The target is the L,D-TPase catalytic domain-containing protein from Aquisalinus.

Target sequence: MQLKVTARKSEPRGVISVRDRHFDCALGPAGIVRRKSEGDGGTPLATMPLLQVYFRPDHVDRPQTRLTTVPLLPNMGWCDDPASPAYNRLVHLPFGGSHERMWRDDHAYDICVVLGWNYDKPRAGDGSAIFFHLAREDYSPTEGCIAVSMDDMLAILKQCGTGSEMHTLYAD

Starting nanobody, numbered sequentially along the chain: EVQLQASGGGLVQAGGSLRLSCAASRSNFSIYTMGWYRQAPGKQRELVASIYPKGATYYPDSVKGRFAISRDNAENTVYLQMNSLKPEDTAVYYCNTRYREGPDFWGQGTQVTVSS

Structure prediction before any mutation:
Amino acid sequence: MQLKVTARKSEPRGVISVRDRHFDCALGPAGIVRRKSEGDGGTPLATMPLLQVYFRPDHVDRPQTRLTTVPLLPNMGWCDDPASPAYNRLVHLPFGGSHERMWRDDHAYDICVVLGWNYDKPRAGDGSAIFFHLAREDYSPTEGCIAVSMDDMLAILKQCGTGSEMHTLYAD
Amino acid sequence: EVQLQASGGGLVQAGGSLRLSCAASRSNFSIYTMGWYRQAPGKQRELVASIYPKGATYYPDSVKGRFAISRDNAENTVYLQMNSLKPEDTAVYYCNTRYREGPDFWGQGTQVTVSS
Repeated sequence: MQLKVTARKSEPRGVISVRDRHFDCALGPAGIVRRKSEGDGGTPLATMPLLQVYFRPDHVDRPQTRLTTVPLLPNMGWCDDPASPAYNRLVHLPFGGSHERMWRDDHAYDICVVLGWNYDKPRAGDGSAIFFHLAREDYSPTEGCIAVSMDDMLAILKQCGTGSEMHTLYAD
Repeated sequence: EVQLQASGGGLVQAGGSLRLSCAASRSNFSIYTMGWYRQAPGKQRELVASIYPKGATYYPDSVKGRFAISRDNAENTVYLQMNSLKPEDTAVYYCNTRYREGPDFWGQGTQVTVSS
């Protein structure tokens, strides 16, 4: 299954197309970018496999999907330290390098899908923690992730399994 | 813990300009996303500008072309230049900061009042 993410150049809003359905999404403030680097505010121009799905078992039920689902724990983080051998990987807290906490105080990571950007053989500084997660109610820009509403996430994940990919491209 | 101090609000006539500033007591200021939000009485807080670590900016349509956000990493300060002000821009303005998709931290607000 291929999920197409289209946006006009530099637009922080896009559309995810799955078969004949279309879903609004938020992107990074720089929109889709050809050369992703850490902190540039861009969503990568790439084909990225959908990997495991993390979820908050205290907030939501296990999503219906053929992708691997993993309940989040309070001690889970994601390393974004380019100097670390754990760069762009799940880590257990406490962790000595730079990282995000996956167990958040808000709802953004109530469902959080890892996208395979810079994942298999990470290159330092090419970007980390590119996720498919939940949007803010106003769909304001992410930091480079792709984000949709809870209802849309559940509908999309129902269509996803091993080999599903997210393909970002420019509209027109 | 982060502390954000917003200043520069006041009373201005329609069509006028104001410049807000927000000083941050935060190490590694340059890796944080900084933003300005506003809240008018009885309304929800709304984003009016964001600036990202490598300089990308975002504005909603309501202020695009009139407001400009900038940052001075050497002074740990973010600015909001507001031009062509309208009575509808009257609100308390807040600066905020976050690291990546992490939690938002908010400063004290500053009142902007635009008279007709």

All structures and binding changes described here are computational predictions, unconfirmed by measurement.

## Mutant 1: E101Y

Given E101Y, the nanobody is expected to fall far short of the starting design, the first incumbent. Its CDR3 residue Glu101 forms a salt bridge with target Arg136, rests against Thr142 and Glu143, and makes backbone-mediated hydrogen bonds with Arg104 and Glu143. The mutant cannot be placed reliably, perhaps because tyrosine is bulky and lacks the negative charge.

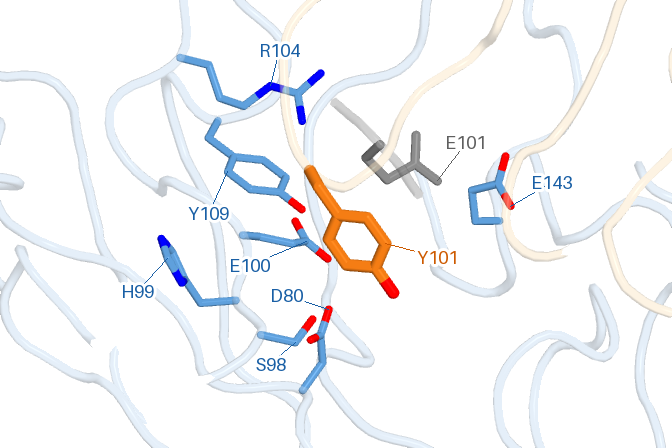
E101Y overlaid on the incumbent's pose, with the old side chain gray, the new one orange and target residues, including Arg104 and Glu143, blue. The close-ups each come from a single predicted structure, whose polar contacts are dashed; the text counts only contacts that most of the models share.

## Mutant 2: Y52E, Y58V, Y99F, R100K

With these mutations, the complex is predicted to form far less readily. In the incumbent's CDR2, Tyr52 lies against target Pro29 and Glu143, and Tyr58 against Pro12 and Pro141. In CDR3, Tyr99 hydrogen-bonds to target Asp80 and Ser98, while Arg100 forms salt bridges with Glu38, Asp80 and Glu100. No dependable pose emerges, and no single mutation can be blamed.

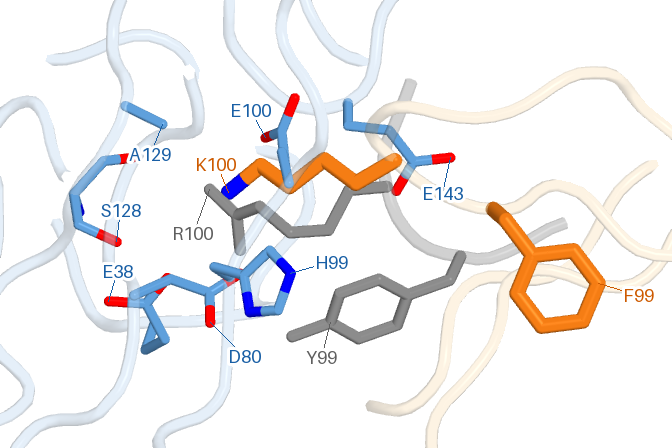
R100K and Y99F overlaid near target Glu38, Asp80 and Glu100.

## Mutant 3: P53F, T57S, R98I, E101Q

This combination brings a large loss in computed affinity. Binder Pro53 and Thr57 only graze the target, but Arg98 pairs with target Glu143, and Glu101 with Arg136. Neutralizing both charges may explain the uncertain binding mode, although neither mutation is isolated.

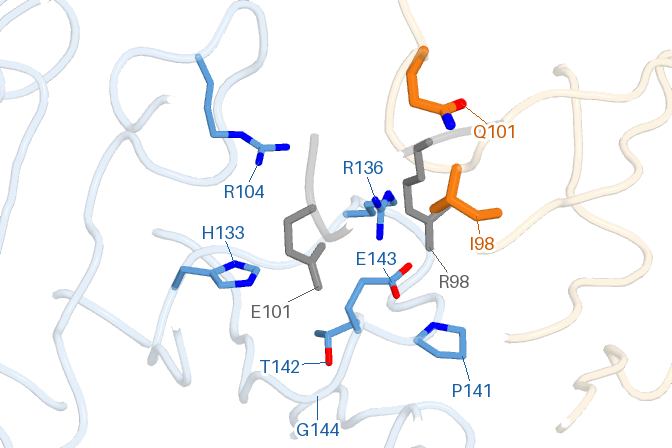
E101Q and R98I overlaid near target Arg104, Arg136 and Glu143.

## Mutant 4: A56T

In the presence of A56T, predicted binding appears essentially unaffected. Ala56 in CDR2 only brushes target Pro29 and Asp40, whereas threonine sits against Pro29 and Ala30 and hydrogen-bonds to the Asp40 backbone. Binder Arg100 meanwhile loses its salt bridge with target Glu100, possibly offsetting the gain. The incumbent stays.

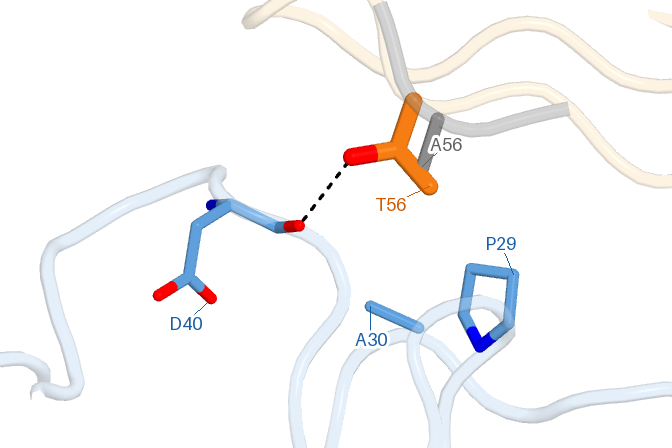
A56T beside target Pro29, Ala30 and Asp40.

## Mutant 5: A56L, Y58Q, Y99G, R100K

These mutations yield a binder predicted to grip the target far less firmly. They remove the Tyr58 ring from the target's prolines, delete the hydrogen-bonding Tyr99 side chain and again shorten the basic residue at 100. The pose is unresolved, so the effect of leucine at 56 remains unknown.

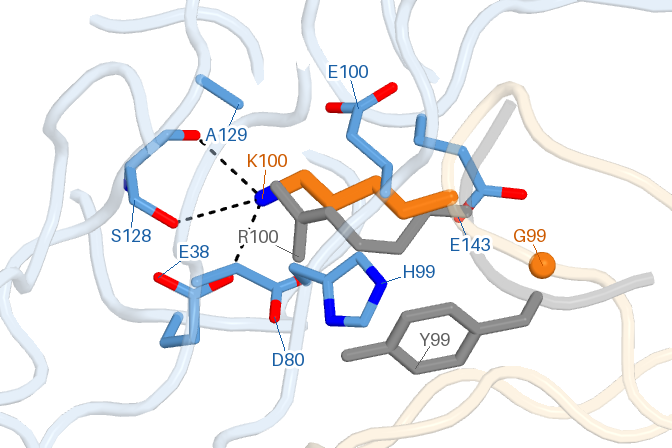
R100K and Y99G near target Glu38, Asp80 and Glu100.

## Mutant 6: A56V

A56V is a predicted improvement. Like threonine, valine reaches target Pro29 and Ala30, but it carries a methyl in place of the hydroxyl, and no contact is lost elsewhere. This nonpolar patch appears to reward a little more hydrocarbon than alanine supplies. The mutant becomes the incumbent.

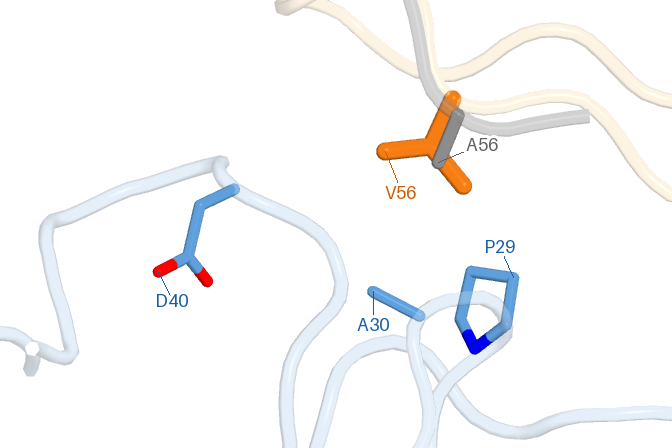
A56V beside target Pro29, Ala30 and Asp40.

## Mutant 7: Y52L

Given Y52L, the variant is expected to surpass the incumbent. Leucine retains tyrosine's contacts with target Pro29 and Glu143. Binder Leu47 now meets target Ser140, while binder Lys54 loses its hydrogen bond to Ser37 and its contact with Asp40. The smaller side chain may let the binder settle better, though the contacts give no clear explanation. Leu52 joins Val56 in the incumbent.

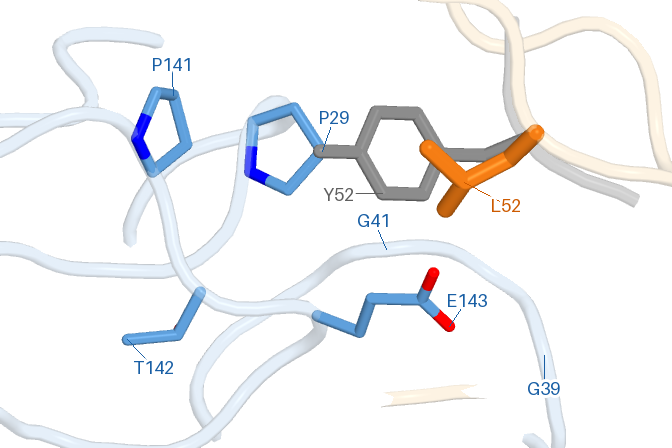
Y52L beside target Pro29 and Glu143.

## Mutant 8: I31R

With I31R, the complex is predicted to form about as readily. Ile31 in CDR1 has no persistent target contact; arginine reaches Ser98 with a hydrogen bond, and binder Glu101 gains contact with target Tyr109. An exposed hydrogen bond may do little more than replace one to water. The mutation is not retained.

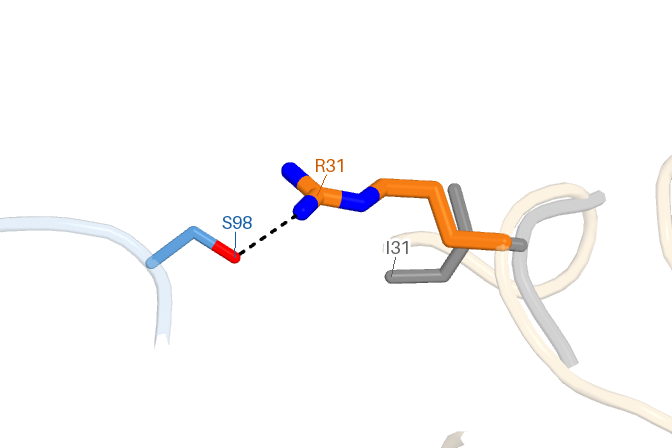
I31R beside target Ser98.

## Mutant 9: G102E

G102E brings a large loss in computed affinity. Gly102 in CDR3 only skims target Arg104, and the mutant has no reliable pose. Although glutamate could complement arginine, this version of the loop may depend on glycine's flexibility.

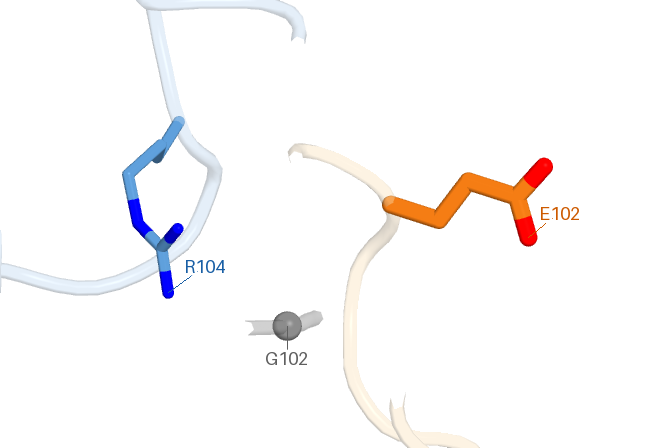
G102E overlaid near target Arg104.

## Mutant 10: L52F, V56T, E101D, G102R

In the presence of these mutations, predicted binding is greatly diminished. They reverse the aliphatic choices beside target Pro29, shorten binder Glu101 and introduce a positive charge near target Arg104. With no trustworthy pose, their contributions cannot be separated.

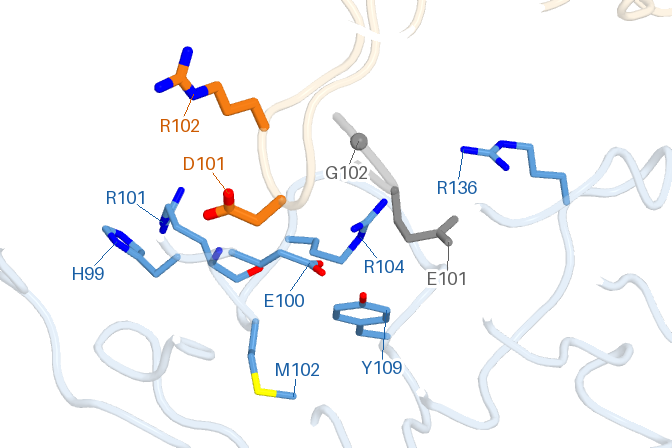
E101D and G102R overlaid near target Glu100, Arg104 and Arg136.

## Mutant 11: E101G

E101G yields a binder expected to grip far less firmly. In the incumbent, Glu101 lies against target Thr142 and Glu143, and its backbone hydrogen-bonds to Arg104 and Arg136. Glycine keeps a backbone, yet the mutant finds no well-defined placement, suggesting that the side chain holds this part of CDR3 in position.

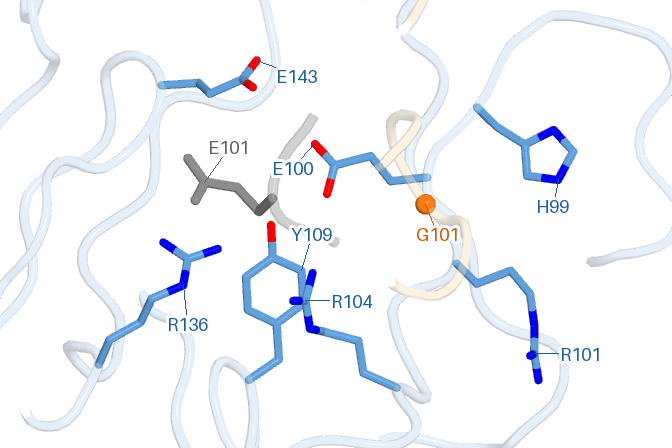
E101G overlaid near target Arg104, Arg136 and Glu143.

## Mutant 12: Y32R, L52I, G102E, P103D

This set is a predicted improvement. Binder Asp103 forms a salt bridge with target Arg136, where proline had no lasting contact. Glu102 lies along target Arg104 and hydrogen-bonds to the Asp105 backbone, despite the nearby negative charges of Asp105 and Asp106. Ile52 keeps contact with target Pro29 but not Glu143, and position 32 has no stable contact before or after.

Elsewhere, binder Arg100 gains hydrogen bonds to target Ser98 and Arg104, and Glu101 to His133. The binder gives up its Leu47 contact with Ser140, its Arg98 salt bridge with Glu143 and its Tyr99 hydrogen bond to Asp80.

Since G102E alone is strongly disfavored, its effect seems to depend on context; replacing the rigid Pro103 may let the loop accommodate it. No mutation can be credited individually, and all four enter the incumbent.

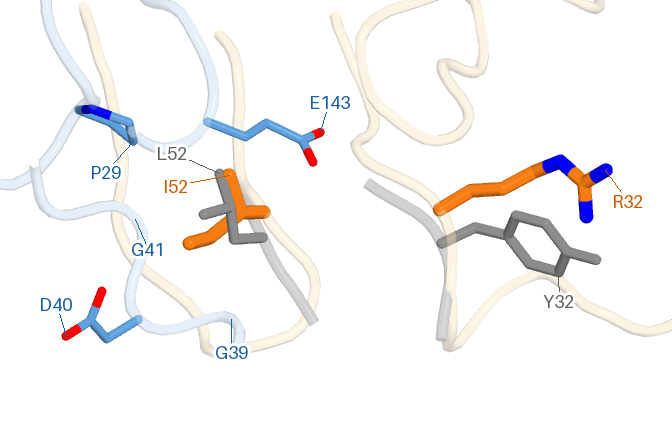
L52I and Y32R, shown with target Pro29, Gly39, Asp40 and Glu143.

## Mutant 13: E101G

Given E101G in this new background, the variant is expected to fall far short of the incumbent. Glycine loses glutamate's contacts with target His133, Arg136, Thr142 and Glu143, and only grazes Glu100, Arg101 and Arg104. Binder Arg100 pairs with target Glu38 but loses its hydrogen bond to Arg104. Glu102 loses its hold on Arg104 and the Asp105 backbone, and Asp103 moves against the like-charged Asp105. Glu101 thus appears to organize its neighbors too.

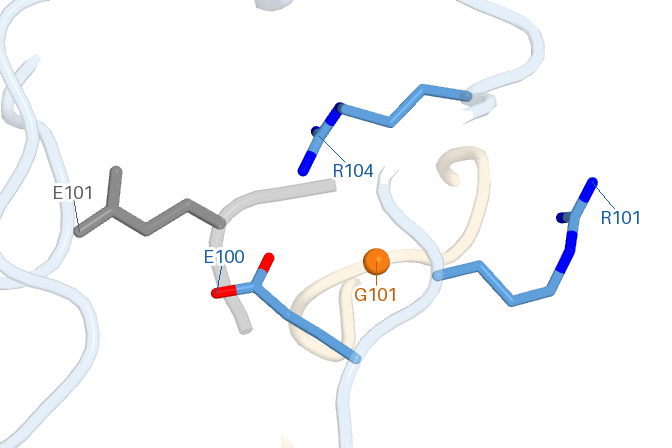
E101G near target Glu100, Arg101 and Arg104, with the incumbent overlaid on the mutant's pose.

## Mutant 14: E101T

With E101T, the complex is predicted to form less readily. Threonine rests against target Glu100 instead of reaching His133, Thr142 and Glu143, and the backbone hydrogen bonds from binder positions 100 and 101 disappear. A short polar side chain seems to cost less than glycine but cannot replace glutamate.

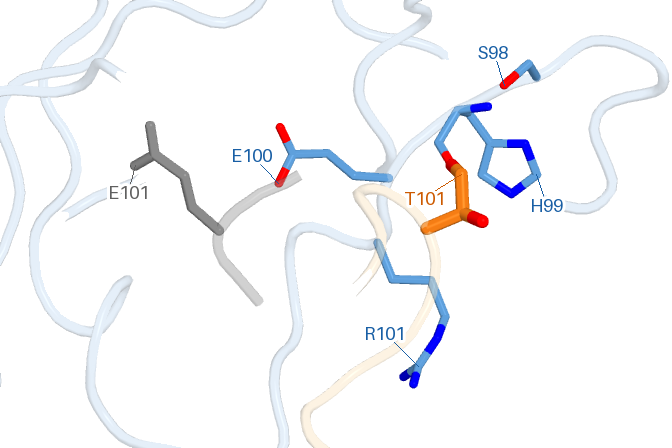
E101T near target His99, Glu100 and Arg101, with the incumbent overlaid on the mutant's pose.

## Mutant 15: Y58R

Y58R brings a large loss in computed affinity, and the binding mode becomes uncertain. Binder Tyr58 lies against target Pro12 and Pro141. Aromatic rings pair well with proline, and a flexible, charged arginine is probably a poor substitute.

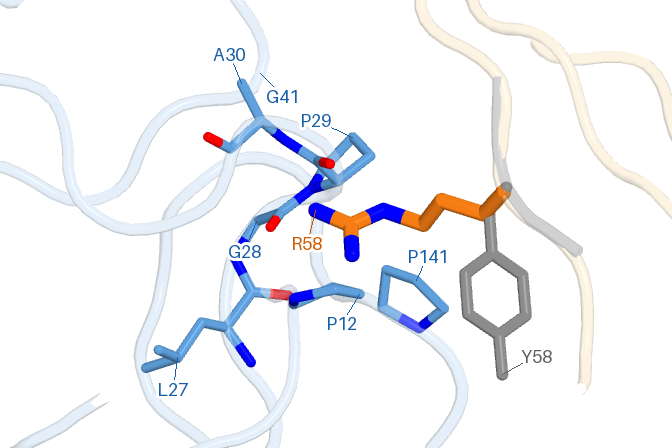
Y58R overlaid near target Pro12, Pro29 and Pro141.

## Final design and target preferences

The best design is mutant 12, which differs from the start by Y32R, Y52I, A56V, G102E and P103D. It is predicted to bind far better than the starting nanobody, with moderate confidence in the modelled interface.

Final sequence: EVQLQASGGGLVQAGGSLRLSCAASRSNFSIRTMGWYRQAPGKQRELVASIIPKGVTYYPDSVKGRFAISRDNAENTVYLQMNSLKPEDTAVYYCNTRYREEDDFWGQGTQVTVSS

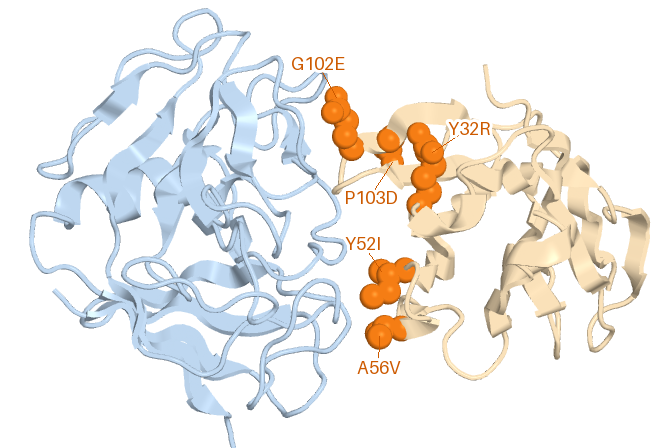
The final complex, with the target pale blue, the binder pale orange and the side chains that differ from the start as orange spheres.

In CDR2, the predictions favor nonpolar contact with the target's prolines: valine at 56 against Pro29 and Ala30, an aliphatic residue at 52 against Pro29, and tyrosine at 58 against Pro12 and Pro141. Binder Thr33 and Lys54 keep hydrogen bonds to target Glu143 and the Glu38 backbone, respectively, but are untested.

In CDR3, the predictions most clearly favor Glu101, beside target His133, Thr142 and Glu143. Binder Arg100 pairs with target Asp80, though its replacement is tested only in combinations. Acidic residues at 102 and 103, facing target Arg104 and Arg136, are favored as part of a joint change.

The predictions argue against replacing Glu101, placing arginine at 58, or introducing Glu102 alone. Added hydrogen bonds from positions 31 and 56 bring no computed benefit.